Nanobody design against a Lactobacillaceae winged helix-turn-helix domain-containing protein

Target sequence: MCPFRTYTVDCKINPNSVRINFTIYHNYYNGELTINFDSQTVKVNQNEIHLTPTEYKVLIILAENTSRVLTHRYLLKEVWGTESVEDTSSLRVTIATLRKKIEVNTQNQYIKTHIGVGYQMVQLDS

Starting nanobody, numbered sequentially along the chain: QVQLVESGGGLVQVGGSLRLSCVVSGSISDSNYIGWYRQAPGKRREMVADIIFNGNIDYAGSVKGRFTISRDNAKKTSYLQMNNVKPEDTGVYYCRLISDISYWGQGTQVTVSS

In silico complex, binder last:
């Protein structure tokens, strides 16, 4: 088991999905969503989707913390290096465009907005 | 409880016009996305047009220049103005809202006849 403080790609596993998906190192599986961290490839229902570097960075931070609510402040610091209130619009736009790309039908409700708090990657049944 | 209700579908002749409406009920986030999607028989549901809270609008290439998406935030309503319709525009049109989670309407049938 990798400690949650381990800072290597080989040990970046979703705490909620580790025991479900031991098949491939450096992969994240959630419903139809697949992330290969080595190639930085994102697929939904086997179709590769293009994400900007910022969208990818937000996605992997949410995925690595699946089921946890991550605050606006935390995400702004991790992705944009700032906690400024003026920067919340960039995060909100990035979340909106990310969800547009990965939530292609009713079954793919991956990201939940906690109004006034932040965002959460939800583990879907597979 | 958020619900989306589409209306305005029906039969329209090639080259004609039709306006679809999507009324949102319930509480929604200020940081939202509203989109129109369509599904033809035997095909996957595809995006037609969308608008995010910052005002950015995107169109599918097949409808660009012919369709216009708009929204009235006071009425919590989105519109899809369909002009110069073609047979390939036939399908069920769905409204999508991304708010706290993603919501879909029931769909409204659009049939383009010659």
């Amino acid at each position: 088991m990798c400690p949650f403080r381990t800072y290597t790609v080989d040990c970046k596993i979703n705490p909620n999905s580790v025991r479900i998906n031991f098949t491939i190192y450096h992969n994240y599986y959630n419903g139809e969503l697949t992330i290969n961290f080595d190639s930085q490839t994102v697929k939904v229902n086997q179709n590769e989707i293009h994400l900007t570097p910022t969208e990818y960075k937000v996605l992997i931070i949410l995925a690595e913390n699946t089921s946890r609510v991550l605050t606006h402040r935390y995400l702004l610091k991790e992705v944009w290096g700032t906690e400024s209130v003026e920067d919340t619009s960039s995060l909100r736009v990035t979340i909106a465009t990310l969800r547009k790309k990965i939530e292609v039908n009713t079954q793919n409700q991956y990201i939940k907005t906690h109004i006034g708090v932040g965002y959460q990657m939800v583990q879907l049944d597979s | 409880q958020v619900q989306l209700v589409e209306s305005g579908g029906g039969l329209v002749q090639v080259g004609g016009s039709l306006r679809l409406s999507c009324v949102v009920s319930g509480s929604i986030s200020d940081s939202n996305y509203i989109g129109w999607y369509r599904q033809a028989p035997g095909k996957r549901r595809e995006m037609v047009a969308d608008i995010i809270f910052n005002g950015n609008i995107d169109y599918a290439g097949s409808v660009k220049g012919r369709f216009t998406i708009s929204r009235d935030n006071a009425k919590k309503t989105s519109y899809l103005q369909m002009n110069n319709v073609k047979p390939e525009d036939t399908g069920v049109y769905y409204c999508r809202l991304i708010s706290d989670i993603s919501y879909w309407g029931q769909g409204t049938q659009v049939t383009v006849s010659s």

All contacts and outcomes below come from computed structures, assessed where the two proteins meet, and none has been measured.

Round 1. Y33G and D100P are made in the starting design, the first template. The variant is predicted to bind more weakly. In the template, the binder's Tyr33 (CDR1) rests against target Lys100, and the backbone of its Asp100 (CDR3) hydrogen-bonds to target Arg99 and Thr113. The variant has no reliable placement on the target. Glycine removes the aromatic ring and proline removes a backbone NH, so either could be responsible.

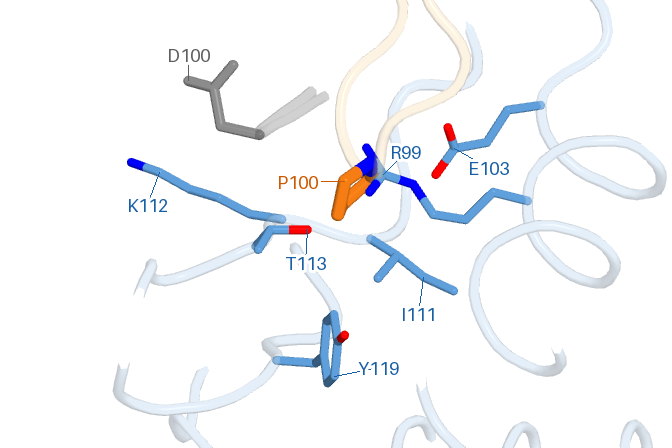
D100P laid onto the template's pose near target Arg99 and Thr113, with the old side chain gray, the new one orange and target residues blue. Here and below, any dashes link polar atoms that lie close in one sampled model; only those that persist from model to model count as bonds in the text.

Round 2. With F53Q and R96N, predicted affinity is lower. The binder's Phe53 (CDR2) had covered target Arg92 and Val93, while its Arg96 (CDR3) reached the backbone of target Glu103. The variant's position is too uncertain to assign new contacts. Glutamine is probably a poorer partner for the nonpolar valine, and asparagine may be too short to stand in for arginine.

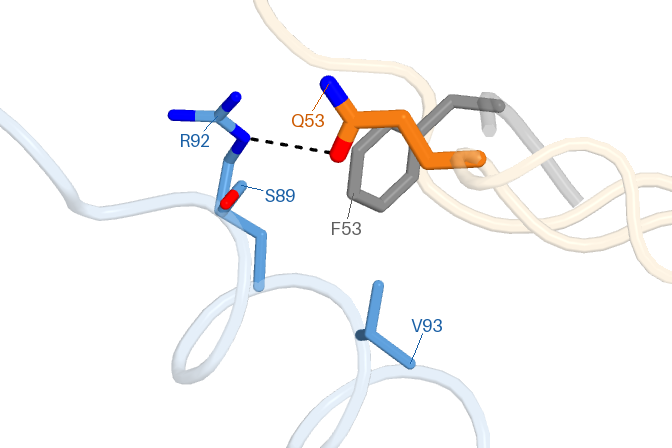
F53Q beside target Ser89, Arg92 and Val93.

Round 3. S31Q and D100V together are predicted to impair binding. The template's Ser31 (CDR1) hydrogen-bonds to target Arg92, and its Asp100 holds target Arg99 and Thr113 through the main chain. No dependable binding mode emerges for the variant. Valine keeps the backbone NH, but its branched side chain may alter the loop's shape; the longer glutamine is also a possible cause.

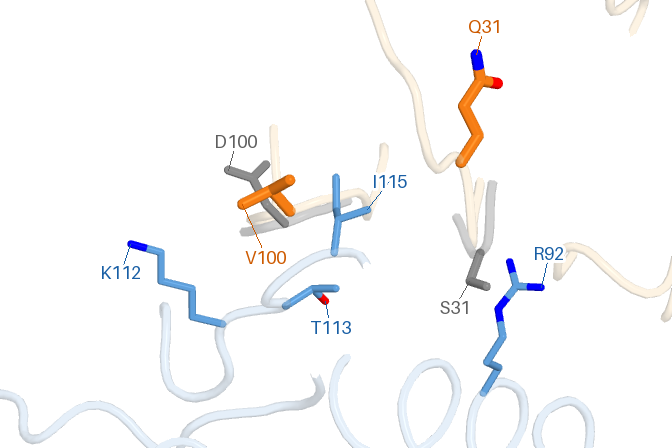
D100V and S31Q with target Arg92, Lys112, Thr113 and Ile115.

Round 4. S31D is paired with F53S, and the modelled interface deteriorates. Both original binder residues touch target Arg92, and Phe53 also lies against target Val93. Aspartate could in principle pair with the arginine, but the model finds no convincing arrangement of the complex. Shrinking phenylalanine to serine plausibly leaves too little nonpolar surface for this patch.

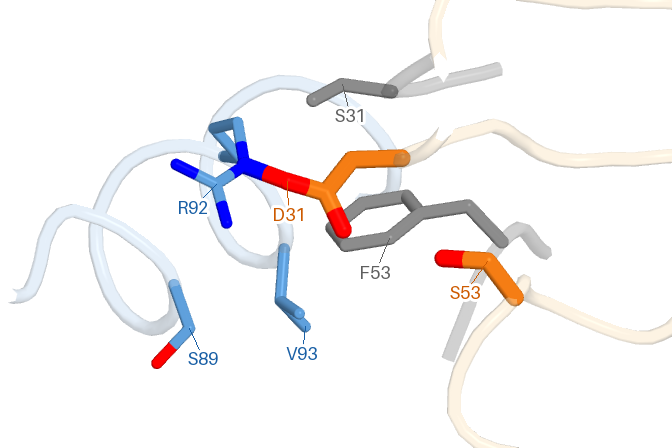
S31D and F53S near target Ser89, Arg92 and Val93.

Round 5. The next variant carries F53L and I101G. It is predicted to bind far more tightly and becomes the template. The binder's Leu53 covers target Arg92 and Val93 as phenylalanine did, so an aromatic ring is not required. In CDR3, Ile101 had leaned on target Gln109, whereas Gly101 only grazes that residue and target Arg99. The binder also gives up the contacts of Ser31 with target Arg92 and the salt bridge from Asp58 to target Lys100. These contacts do not explain the gain. Glycine may let CDR3 settle more comfortably, or leucine may fit the helix better.

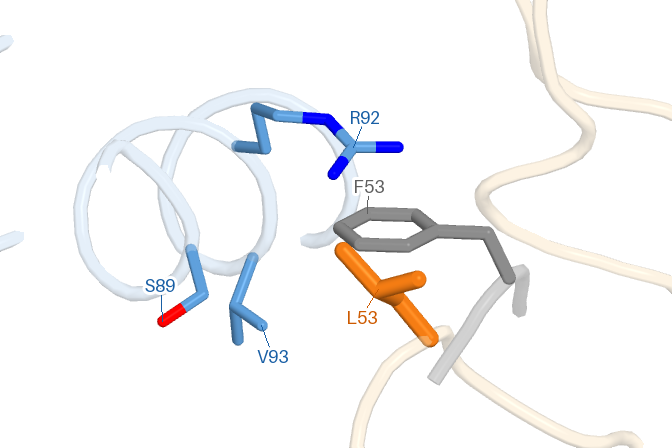
F53L beside target Ser89, Arg92 and Val93.

Round 6. N54D and S102P give a much lower predicted affinity. In the template, Asn54 (CDR2) sits against target Val93, and the backbone of Ser102 (CDR3) hydrogen-bonds to target Gln109. The variant cannot be placed with confidence. Aspartate would put a charge next to a nonpolar side chain, and proline would restrict the backbone that meets Gln109. Either could be costly.

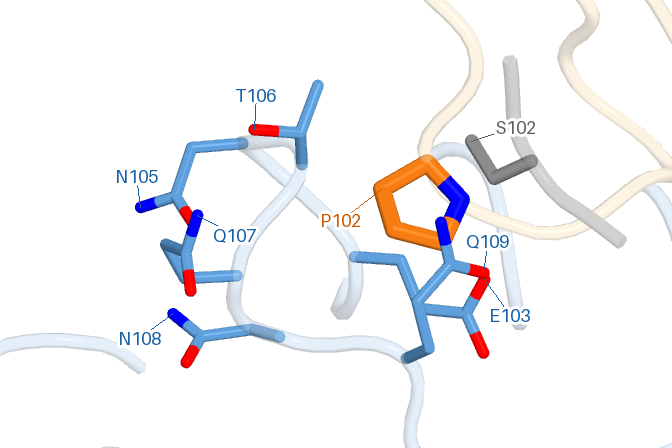
S102P laid onto the template's pose near target Glu103, Thr106 and Gln109.

Round 7. With S31I and S102T, the modelled interface improves, and both changes are carried forward. Binder position 31 has no consistent target contact as either serine or isoleucine. The binder's Thr102 keeps the backbone hydrogen bond to target Gln109, and it now also hydrogen-bonds to and presses against target Glu103. Threonine retains the hydroxyl and adds a methyl group that may help orient it. That makes it the likelier source of the gain, although it is not tested alone.

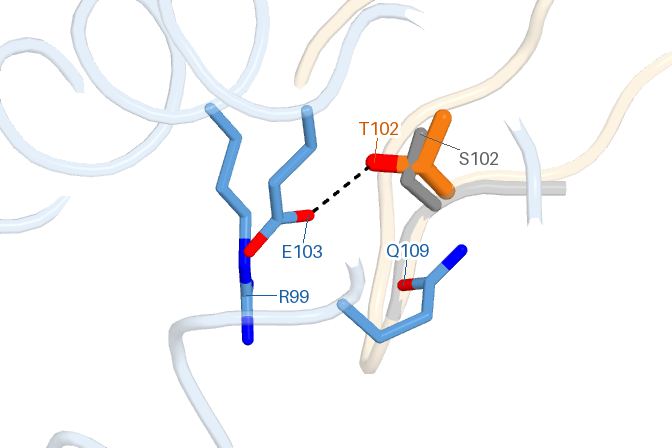
S102T among target Arg99, Glu103 and Gln109.

Round 8. Y33W and D100R are introduced, and the variant is predicted to bind much worse. The template's contacts from Tyr33 to target Lys100 and from the Asp100 backbone to target Arg99 give way to an unresolved binding mode. Tryptophan may be too bulky for the tyrosine's place, and arginine brings a positive charge toward an already basic surface.

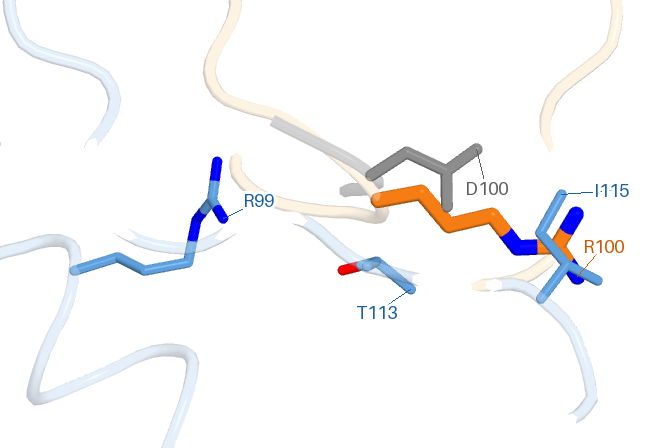
D100R near target Arg99, Thr113 and Ile115.

Round 9. I52P and R96P are predicted to impair binding. The template's Arg96 hydrogen-bonds to the backbone of target Arg99, Lys100 and Glu103, whereas Pro96 simply rests on target Val104. In CDR2, the faint contact of Ile52 with target Val93 and Thr97 disappears, and Leu53 and Asn54 lose their packing on target Arg92 and Val93, respectively. Binder Asn32, Tyr37 and Arg45 pick up target Ala96, Val104 and Gln107, in that order. This scattered packing apparently does not make up for the lost contacts.

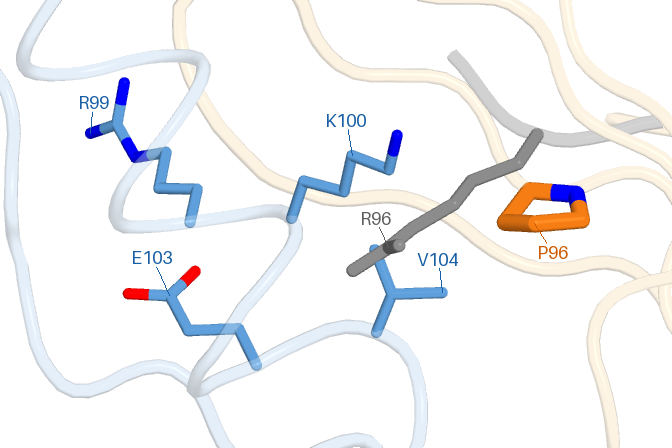
R96P with target Arg99, Lys100, Glu103 and Val104.

Round 10. Combining R96L with D100N makes the modelled interface deteriorate sharply. The template uses Arg96 to bond to the target backbone and the Asp100 main chain to hold target Arg99; the variant has no trustworthy placement. Leucine's side chain cannot donate hydrogen bonds to backbone carbonyls. Asparagine keeps the shape of aspartate but loses a charge that may suit this basic region.

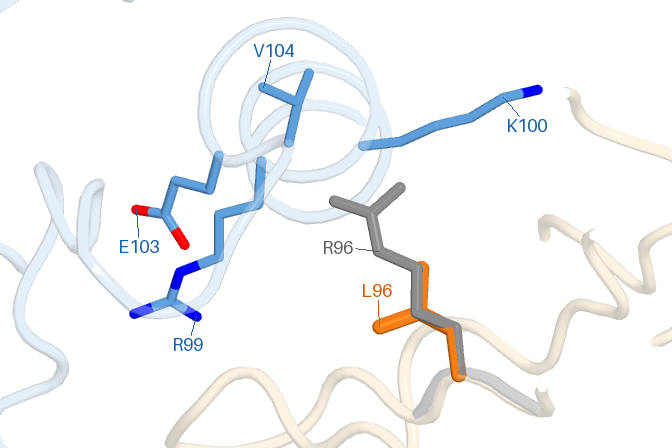
R96L laid onto the template's pose near target Arg99, Lys100, Glu103 and Val104.

Round 11. With N54L and I98D, the nanobody is predicted to bind far more weakly. Its Ile98 (CDR3) had nestled against target Arg99 and Lys100, but Asp98 only brushes target Ala96 and Arg99. Leu54 does not keep the contact with target Val93. Binder Arg96 also loses its bonds to target Lys100 and Glu103, and Leu53 leaves target Arg92, although Asn32 gains a hydrogen bond to that arginine and Asp50 now packs against target Lys100. Position 98 seems to need a fit against the hydrocarbon stems of the basic residues more than an opposite charge.

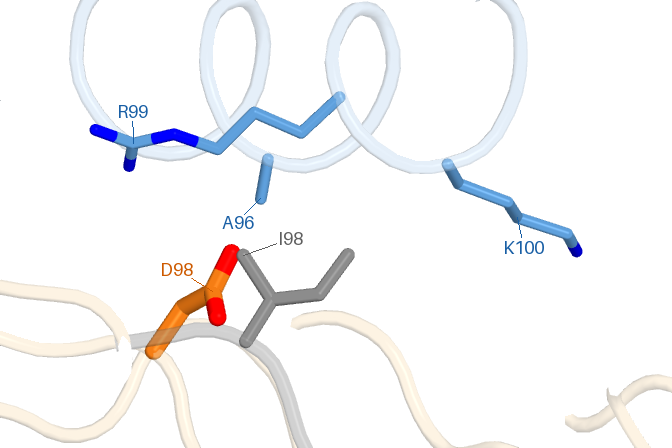
I98D beside target Ala96, Arg99 and Lys100.

Round 12. I98V and T102I lower predicted affinity greatly. The template's Ile98 lies against target Arg99 and Lys100, and its Thr102 bonds to target Glu103 and Gln109. The variant's location on the target is uncertain. Both changes look modest, but valine shortens the packing side chain and isoleucine removes the hydroxyl available to Glu103. Their effects cannot be separated.

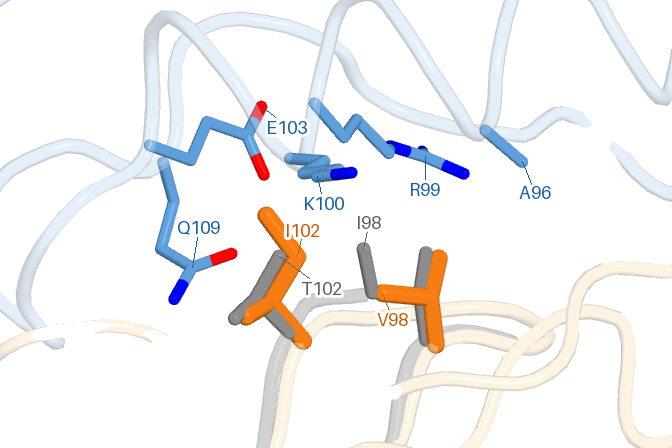
I98V and T102I laid onto the template's pose near target Arg99, Lys100, Glu103 and Gln109.

Round 13. D50Y is combined with D100N, and the result is predicted to bind much worse. The template's Asp50 (CDR2) forms a salt bridge with target Lys100, which tyrosine cannot reproduce, and its Asp100 backbone bonds to target Arg99. No reliable complex is obtained. Losing both negative charges probably weakens attraction to this surface. D100N also appears in round 10, but neither round isolates it.

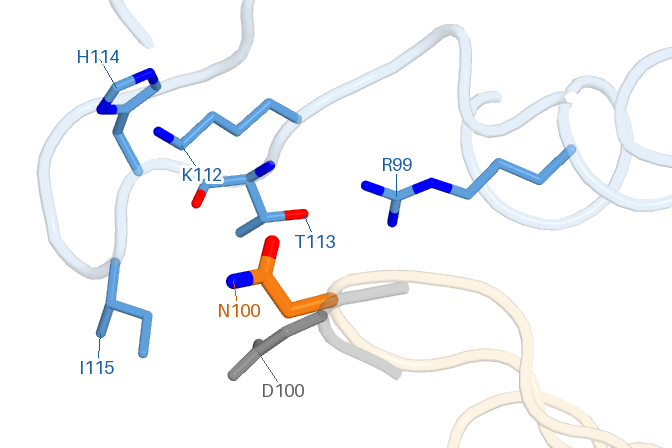
D100N laid onto the template's pose near target Arg99, Thr113 and Ile115.

Round 14. With I52L and I98F, the modelled interface deteriorates substantially. Binder Leu52 meets target Ala96 in place of the light touch on Val93 and Thr97, and Phe98 lies on target Ala96 and Arg99, leaving Lys100. Binder Arg96 loses its hold on target Arg99 and Lys100 and forms a salt bridge with target Glu103. Binder Asp58 regains its bridge to target Lys100, and Asn32 reaches target Arg92. The larger ring may displace Arg96 from backbone bonds that are worth more than these added contacts.

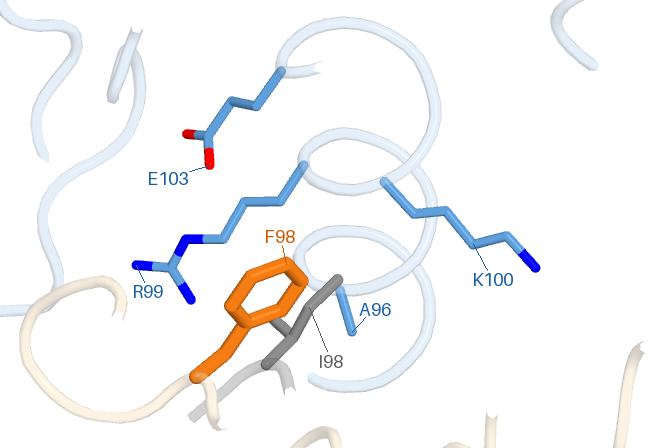
I98F among target Ala96, Arg99, Lys100 and Glu103.

Round 15. Y33Q and R96K yield a far lower predicted affinity. Both original binder residues had contacted target Lys100, but the nanobody now docks differently: its Gln33 skims target Ser67 and Gln123, and its Lys96 pairs with target Asp125. Lysine keeps the charge but lacks arginine's broad, flat array of hydrogen-bond donors. That difference, or the missing tyrosine ring, may be why the original site is abandoned.

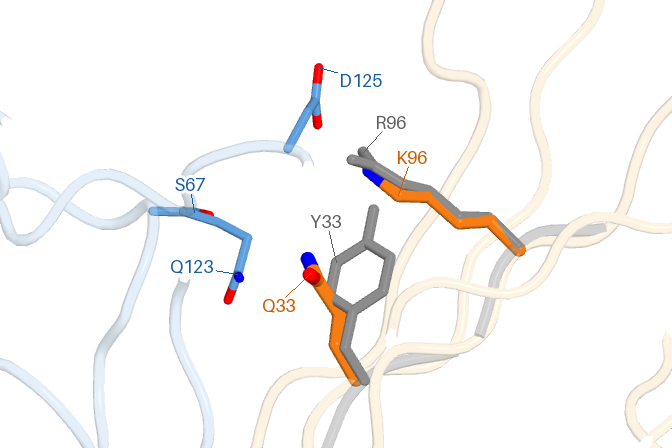
R96K and Y33Q near target Ser67, Gln123 and Asp125, with the template laid onto the new pose.

Round 16. I52G and G101L are predicted to impair binding severely. The template's Ile52 and Gly101 touch the target only lightly, and neither replacement makes a lasting contact. The losses show up nearby: binder Leu53 and Asn54 come off target Val93, and Arg96 loses its bond to the backbone of target Arg99. Ile52 may support the shape of CDR2, while a bulky residue at 101 may hinder CDR3, which would agree with round 5.

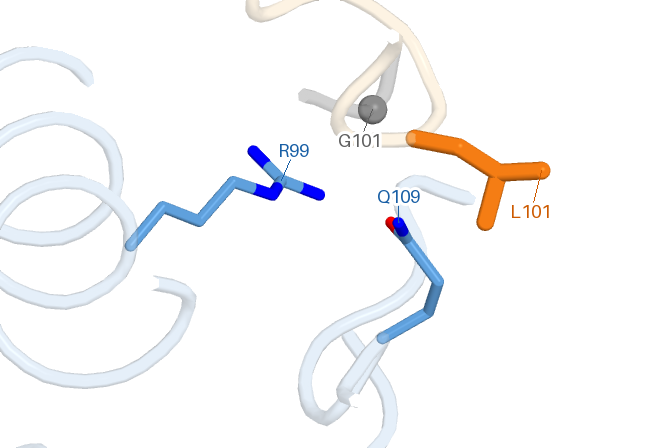
G101L near target Arg99 and Gln109.

Round 17. The variant with L53D and I57P is predicted to bind more weakly. Binder Asp53 replaces leucine's packing on target Arg92 with a salt bridge and still touches target Val93. Position 57 (CDR2) makes no regular contact before or after. Binder Asn54 loses target Val93, while Asn32 gains packing on target Arg92. The salt bridge may not repay the cost of placing a charge against valine, or proline may distort the loop.

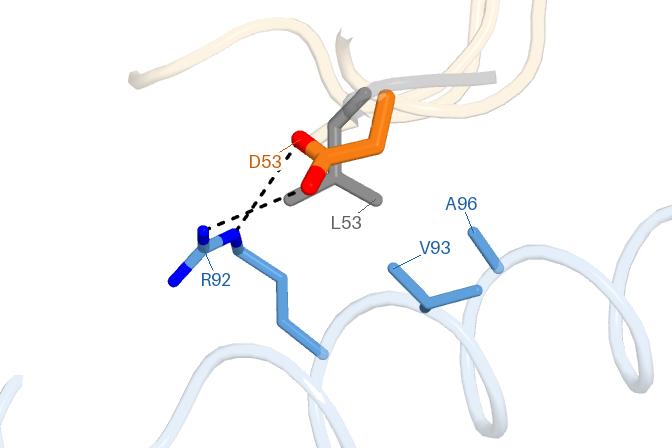
L53D beside target Arg92, Val93 and Ala96.

Round 18. With N32D and S99A, predicted affinity is higher, and both changes are kept. In CDR1, Asn32 had only a slight contact with target Ala96, whereas Asp32 forms a salt bridge with target Arg92. In CDR3, Ala99 makes the same backbone hydrogen bond to target Arg99 as Ser99, so the hydroxyl appears dispensable. The salt bridge is the likelier contributor, though it is not isolated. Unlike in round 17, the charge reaches Arg92 while Leu53 stays in place.

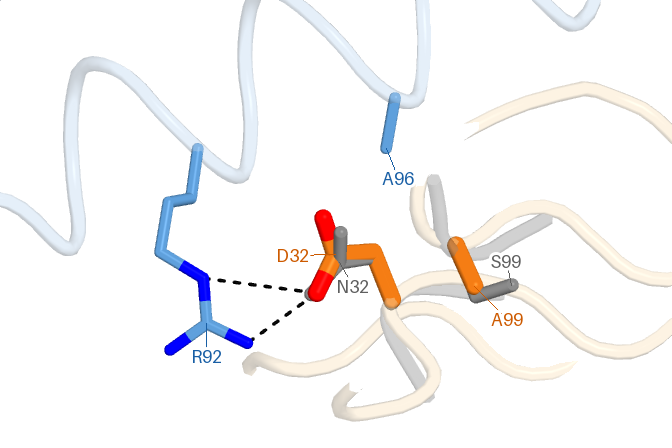
S99A and N32D with target Arg92 and Ala96.

The round 18 design is the best overall, carrying S31I, N32D, F53L, S99A, I101G and S102T. It has a confidently modelled interface and is predicted to bind far more tightly than the starting nanobody.

Final sequence: QVQLVESGGGLVQVGGSLRLSCVVSGSISDIDYIGWYRQAPGKRREMVADIILNGNIDYAGSVKGRFTISRDNAKKTSYLQMNNVKPEDTGVYYCRLIADGTYWGQGTQVTVSS

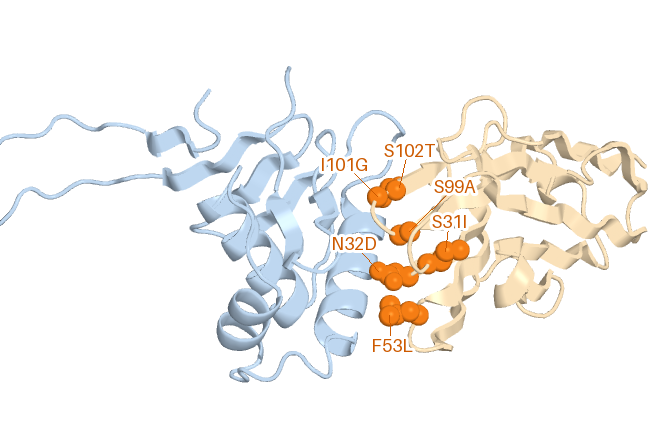
The final complex, with the target pale blue, the binder pale orange and side chains that differ from the start shown as orange spheres.

The predictions favor a binder that meets the target's helical stretch from Arg92 to Lys100 with both negative charge and nonpolar packing. Binder Asp32 and Asp50 pair with target Arg92 and Lys100. Leu53 covers target Arg92 and Val93, with Asn54 alongside, while Tyr33 rests on target Lys100 and Ile98 fits against target Arg99 and Lys100.

In CDR3, the models favor arginine at 96 to bond to the target backbone, glycine at 101, and threonine at 102 to reach target Glu103 and Gln109. The backbone of binder Ala99 and Asp100 holds target Arg99, with Asp100 also engaging target Thr113. Framework Trp104 rests on target Thr106.

Changes are always tested in pairs, so advice on single positions is inferred. The predictions argue against replacing binder Tyr33, Asp50, Ile52, Asn54, Arg96, Ile98 or Asp100, and against polar residues at 53, bulk at 101 or prolines in CDR2 and CDR3. They favor an added salt bridge when the existing packing and backbone hydrogen bonds survive it.